A lone phenylalanine, the only aromatic residue at this site, lies in a strand of a DHHA1 domain-containing protein from Streptococcus. Beside it runs a helical surface of hydrophobic and acidic side chains. The binder is a nanobody, numbered sequentially along its chain. Every structure and binding effect described here is computed, not measured.

The target: AMSGIDATFVVSKNTQGYVSISARSRSKINVQRIMENMGGGGHFNLSAAQIKDLTVAEVTRKLNQEIIDEVIKKEEVIVE

The starting nanobody: QVQLVESGGGLVQPGGSLRLSCAASGSIFSILASGWYRQAPGKQRELVAHINSRGRTNYADSVKGRFTISRDNAKNTVYLQMNSLKPEDTAVYYCNELHLVTEGDEVHIYRVFLSWGQGTQVTVSS

Here is the predicted structure of the unmutated complex.
């Protein structure tokens, strides 16, 4: 296997103009905290957010930043 | 999809220096963090040095002041400069990287995963 760390984020725009993120983690990555910082929530391994008033590009940029911040804060992904 | 290749290992005398490289190739992606690890025969793999995407570094106590991790983003390469080498530094050195990649045409799919290199031998002979 390539890694013991695996998290997936799916970003889509619905017909009402909201941007939705669904997030799943099969690892130590805390997607609940990432989604809470995006304005959503859920469980450690399965979380989501819906974002108004931002484009897909803006949401993507913010999501990337939140993922980076979570990795930096925890340092846990490299120790493995 | 992403491959990490270590190089720069070899045989060196105590007190000498080596520079290890870890080159990444594959799909366009963001690199979230990179690290160097080592494993001596009969021992567990241990962290040597870590650098995150913001440039923050962390080192094992046994190498502080002697080893320096750095990244060249233009070359997608992470380095480990090893100075004042000691026989106890003898090990296979591995790099890893935490990647953020994009997939999918109809929706944006982002995946975070960790890749490991195959290792490069460093031998410090007395």
């Amino acid at each position: 296997a390539m890694s013991g760390i695996d998290a997936t984020f799916v970003v889509s725009k619905n017909t009402q103009g909201y941007v939705s993120i669904s997030a799943r983690s099969r690892s130590k990555i805390n997607v609940q905290r990432i989604m809470e910082n995006m304005g959503g929530g859920g469980h450690f391994n399965l979380s989501a957010a819906q974002i108004k008033d931002l484009t897909v590009a803006e949401v993507t940029r913010k999501l990337n930043q939140e993922i980076i911040d979570e990795v930096i804060k925890k340092e846990e992904v490299i120790v493995e | 999809q992403v491959q990490l290749v270590e190089s720069g290992g070899g045989l060196v005398q105590p007190g000498g220096s080596l520079r290890l490289s870890c080159a990444a190739s594959g799909s366009i992606f963001s690199i979230l963090a990179s690290g160097w690890y080592r494993q001596a025969p009969g021992k567990q793999r241990e962290l040597v040095a870590h650098i995150n995407s913001r440039g923050r570094t962390n080192y094992a106590d046994s190498v502080k002041g002697r080893f320096t991790i750095s990244r060249d983003n233009a070359k997608n390469t992470v380095y480990l400069q090893m100075n004042s080498l000691k026989p106890e530094d003898t090990a296979v050195y591995y790099c890893n990287e935490l990647h953020l990649v994009t997939e999918g045409d109809e929706v944006h799919i982002y995946r975070v995963f960790l890749s490991w290199g195959q290792g490069t031998q460093v031998t410090v002979s007395s």

At the outset, the binder's CDR3 pairs backbone to backbone with that strand, while CDR1 and CDR2 rest on the helical surface. Each mutant is compared with its parent, the best design so far.

What is expected of tyrosine in place of Leu114, in CDR3? Binding is likely impaired. The leucine only grazes the target's N-terminus, whereas tyrosine lies against target Ile5 and hydrogen-bonds to Glu75. But binder Leu98, His108 and Ile109 each lose a contact, suggesting that the larger ring unsettles the loop.

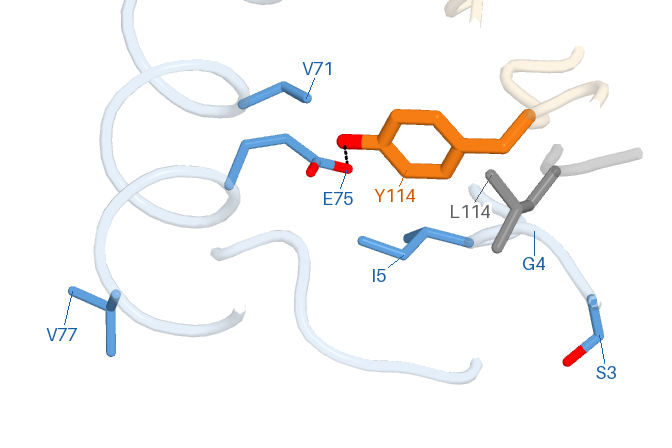
Tyrosine in place of Leu114 near target Ile5 and Glu75, with the old side chain gray, the new one orange and target residues blue. Each close-up shows one of several predicted models, with close polar atoms joined by dashes; the discussion ignores those that don't recur across predictions.

How does aspartate in place of Ile109, also in CDR3, stack up? Far behind the parent, by prediction. Isoleucine rests on target Val10, and with aspartate no reliable binding arrangement emerges. A charge probably suits this hydrophobic spot poorly.

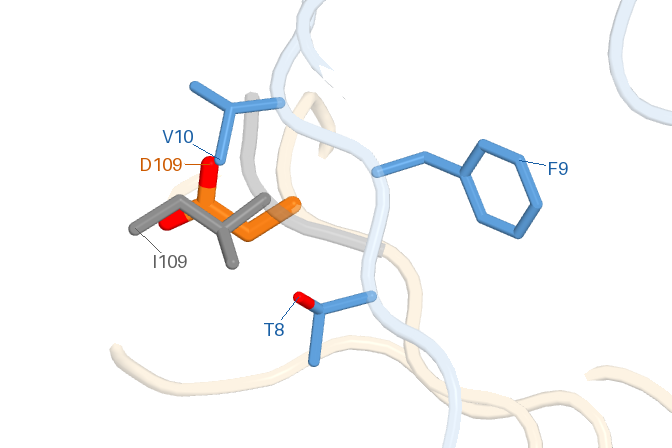
Aspartate in place of Ile109, with target Thr8, Phe9 and Val10.

Does binding rise with arginine in place of both Asn52 (CDR2) and Leu98 (CDR3), plus leucine in place of His108 (CDR3)? No, it is predicted to stay flat. Arg52 forms a salt bridge with target Glu76, and Arg98 with Asp6 and Glu75. Leu108 keeps its backbone bond to target Val11 but loses Val56, and the binder shifts. Gains and losses may cancel, so the parent stays.

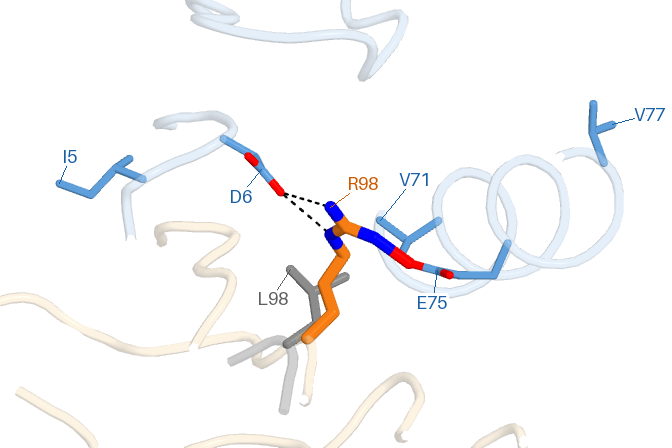
Arginine in place of Leu98, with target Ile5, Asp6, Val71 and Glu75.

Could arginine in place of Leu98, on its own, cost the binder some grip? No, the modelled grip tightens. Leucine touches target Ile5 and Val71. Arginine keeps Val71 and reaches the acidic Asp6 and Glu75, a plausible fit for a long side chain with a positive tip. Binder Arg111 gives up its own salt bridge to Asp6 but hydrogen-bonds to target Thr8, and binder Val112 adds a backbone bond to Asp6. This mutant becomes the parent.

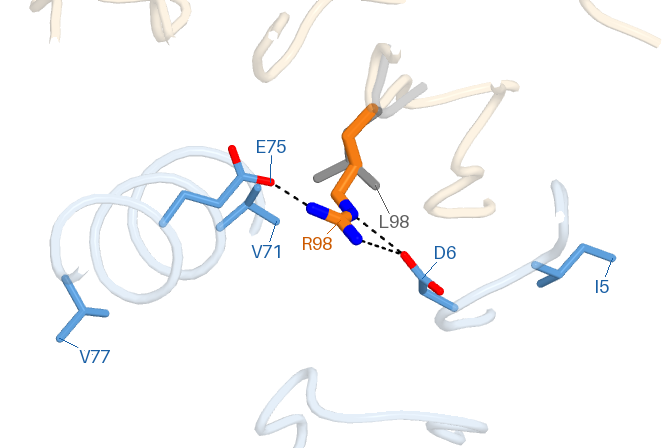
Arginine in place of Leu98 alone, with target Ile5, Asp6, Val71 and Glu75.

What should we expect from leucine in place of both Phe29 (CDR1) and Arg98, with glutamine in place of Ser115 (CDR3)? Binding is likely comparable, and the parent stays. Leu29 nearly lets go of target Asn64, Gln115 loses a faint touch on Ser3, and Leu98 trades the salt bridges for hydrophobic contact. Binder Arg56 now pairs with target Glu75, which may compensate.

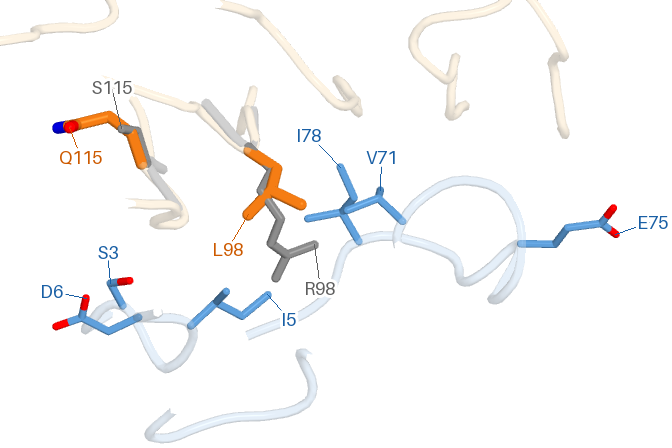
Leucine in place of Arg98 and glutamine in place of Ser115, with target Ser3, Ile5, Asp6 and Glu75.

How does a mutant with threonine in place of Ser53 (CDR2), asparagine in place of Tyr110 and methionine in place of Val112 (both CDR3) compare? It is predicted to fall far behind. Thr53 gains contact with target Ile68, but the CDR3 positions lose their backbone bonds to target Asp6, Ala7 and Phe9, along with the tyrosine's hold on Val11 and Thr60. Broken strand pairing is the likely cause, though no single mutation can be blamed.

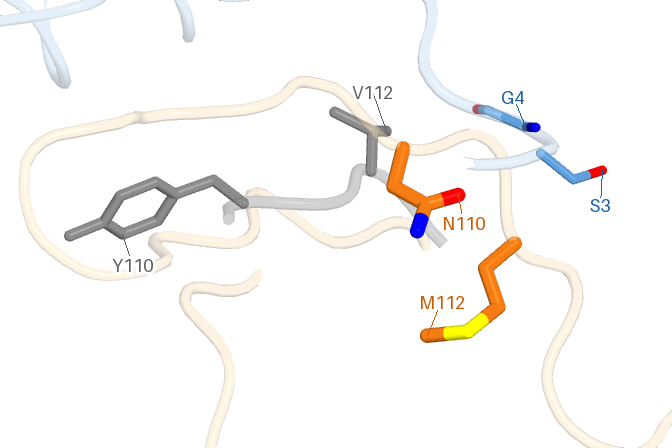
Methionine in place of Val112 and asparagine in place of Tyr110, with the old binder laid onto the new pose near target Ser3 and Gly4.

Does binding rise with lysine in place of His50 (CDR2), phenylalanine in place of Arg98 and tyrosine in place of Val107 (CDR3)? No, predicted binding falls. Lys50 turns a hydrogen bond with target Glu75 into a salt bridge, but Phe98, while still touching Val71, cannot pair with either acid. Tyr107 finds no lasting partner, and binder Leu100 slips off target Ile67. The cost may be shared among these changes.

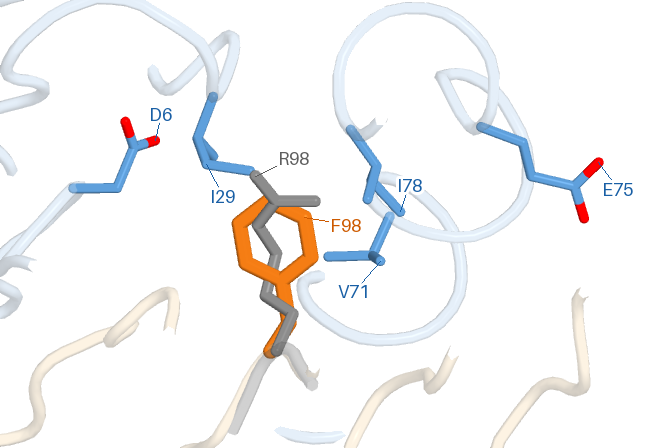
Phenylalanine in place of Arg98, with target Asp6, Val71 and Glu75.

Could valine in place of Ile109, isoleucine in place of Val112 and asparagine in place of Leu114, all in CDR3, loosen the grip? No, it is expected to tighten. Val109 still meets target Val10, and Asn114 keeps the backbone bond to Gly4. Ile112 preserves the strand pairing while reaching target Phe9, Ile29 and Ile67. Filling that hydrophobic cluster is an attractive explanation, although the mutation is not tested alone. All three carry forward into the new parent.

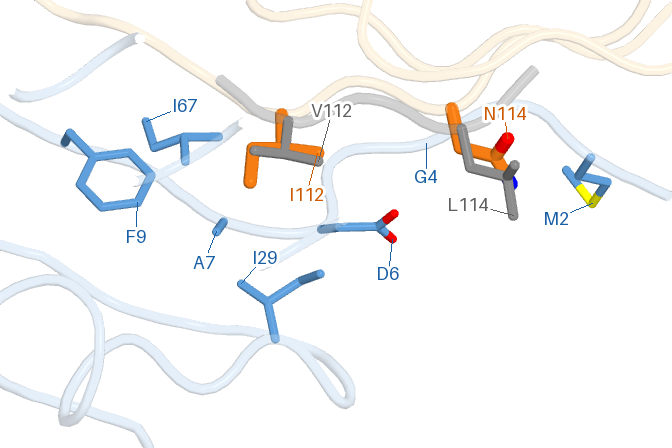
Isoleucine in place of Val112 and asparagine in place of Leu114, with target Gly4, Phe9, Ile29 and Ile67.

What is the outlook for glycine in place of Arg56 (CDR2), isoleucine in place of Val107 and histidine in place of Tyr110? Binding is likely impaired. Glycine removes a salt bridge to target Glu76, and position 107 remains marginal. His110 keeps the backbone bond to target Phe9 and the contact with Thr60, but no longer covers Val11. Either loss could contribute.

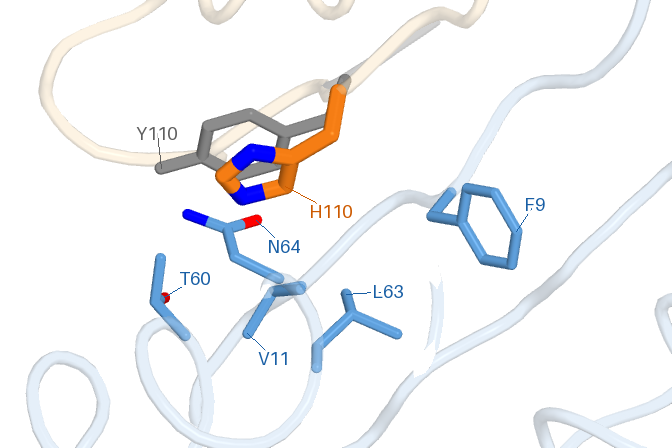
Histidine in place of Tyr110, with target Phe9, Val11 and Thr60.

How does histidine in place of Leu100, in CDR3, measure up? Far behind, according to the prediction. Leucine nestles against target Asn64 and Ile67, which the more polar, flat histidine hardly reaches. Binder Tyr110 gains contacts, but Phe29, Ser30 and Val109 lose some. This spot appears to want a flexible hydrophobic side chain.

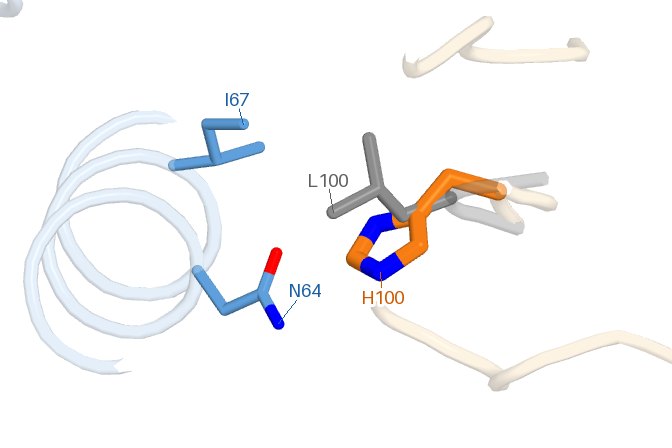
Histidine in place of Leu100, with target Asn64 and Ile67.

Does binding rise with serine in place of Asn114? No, computed binding stays flat. Serine keeps the backbone bond to target Gly4 and adds a hydrogen bond to Asp6, to no evident benefit. Either small polar residue seems to serve, and asparagine stays.

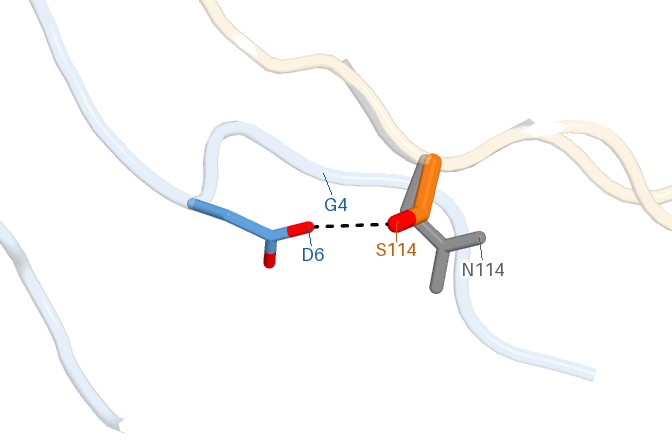
Serine in place of Asn114, with target Gly4 and Asp6.

Could lysine in place of Arg56 cost some grip? No, the predicted grip holds, and the parent is kept. Lysine retains the positive charge but only brushes target Glu76, so the arginine's salt bridge seems dispensable.

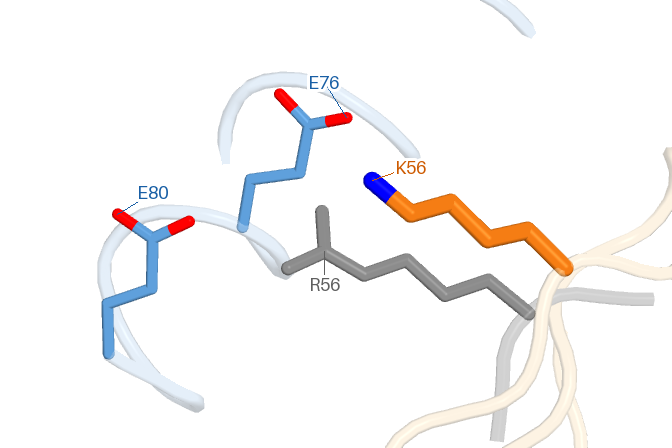
Lysine in place of Arg56, with target Glu76 and Glu80.

What is expected of threonine in place of Ser53, tyrosine in place of Arg56 and phenylalanine in place of Tyr110? Binding is likely impaired. Thr53 settles against target Ile72, Tyr56 gives up the salt bridge to Glu76, and Phe110 keeps the tyrosine's contacts. In CDR1, binder Phe29, Ser30 and Leu32 each lose a contact. The contacts do not reveal which mutation is responsible.

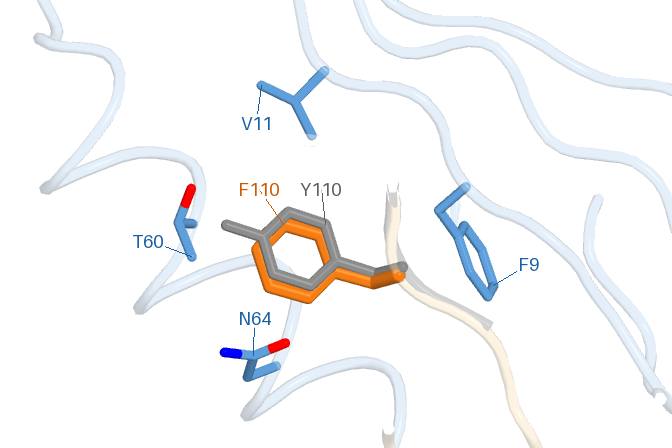
Phenylalanine in place of Tyr110, with target Phe9, Val11 and Thr60.

Where does histidine in place of Ser30, in CDR1, stand against the parent? Behind it, in the model. Serine hydrogen-bonds to target Asn64, whereas histidine leans on Ile68 instead. Binder Phe29 loses target Thr60 and binder Leu32 loses Ile67, so the bulkier residue may keep CDR1 from seating closely.

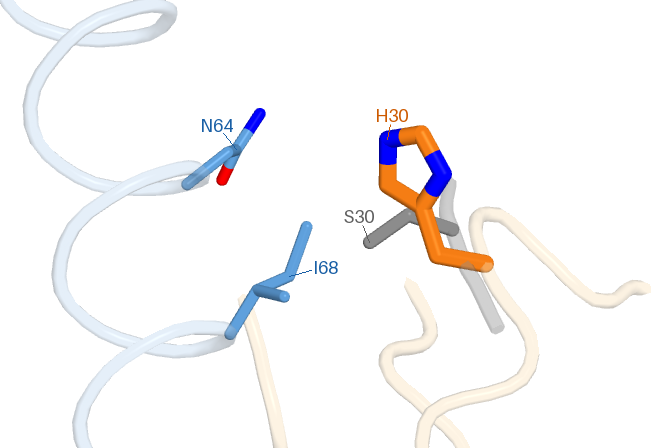
Histidine in place of Ser30, with target Asn64 and Ile68.

Does binding rise with arginine in place of Leu32 (CDR1), methionine in place of Leu100 and serine in place of Asn114? No, it is predicted to fall sharply. Met100 retains the leucine's contacts, and Ser114 is neutral alone. Suspicion therefore falls on Arg32, which abandons the hydrophobic patch of target Ile67, Ile68 and Val71, an unwelcoming place for a charge. Binder Phe29 also comes away from the helix.

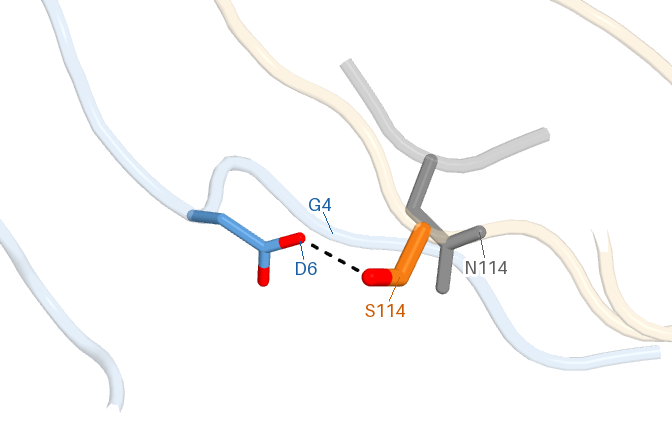
Serine in place of Asn114, with target Gly4 and Asp6.

Could arginine in place of Ser53 cost some grip? Yes, the computed grip loosens. Serine just skims target Ile68 and Ile72. Arginine lies against Ile68 but gains no salt bridge, and binder Phe29, Ser30 and Leu32 each lose a contact. It may crowd CDR1, though similar losses follow unrelated mutations.

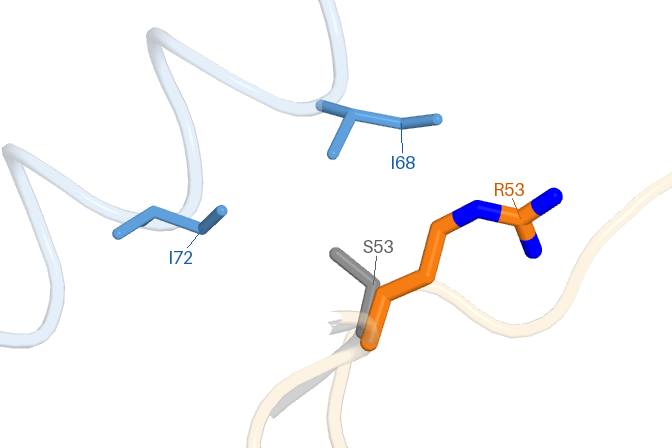
Arginine in place of Ser53, with target Ile68 and Ile72.

The best design overall carries arginine in place of Leu98, valine in place of Ile109, isoleucine in place of Val112 and asparagine in place of Leu114. It is predicted to bind far better than the starting nanobody, with a confidently modelled interface.

Its sequence: QVQLVESGGGLVQPGGSLRLSCAASGSIFSILASGWYRQAPGKQRELVAHINSRGRTNYADSVKGRFTISRDNAKNTVYLQMNSLKPEDTAVYYCNERHLVTEGDEVHVYRIFNSWGQGTQVTVSS

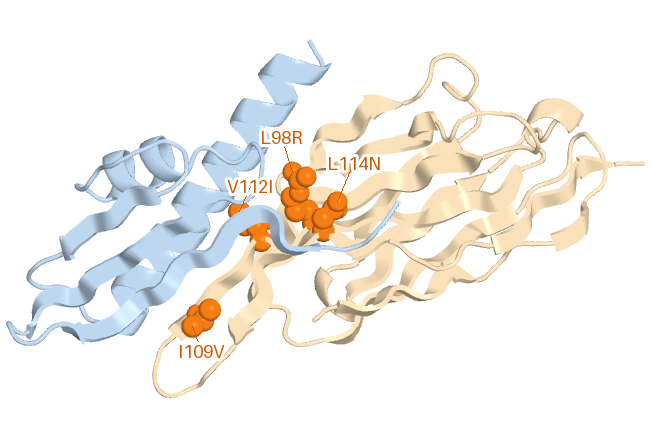
The final complex, with the target pale blue, the binder pale orange and side chains that differ from the start as orange spheres.

For this target, the predictions favor a CDR3 that pairs with the backbone from target Gly4 to Val11. Along that stretch, the binder does best with a branched hydrophobic residue at 109, tyrosine at 110, isoleucine at 112 reaching toward the target's Phe9, and a small polar residue at 114. Arginine at 98 suits target Asp6 and Glu75, though a leucine mutant with other changes holds level.

Against the helix, the predictions favor leucines at binder positions 32 and 100 and small serines at 30 and 53, while 56 accepts arginine or lysine. They disfavor charges facing hydrophobic patches, histidine at 100, and bulky side chains at 30, 53 or 114 that gain a local contact while others slip away.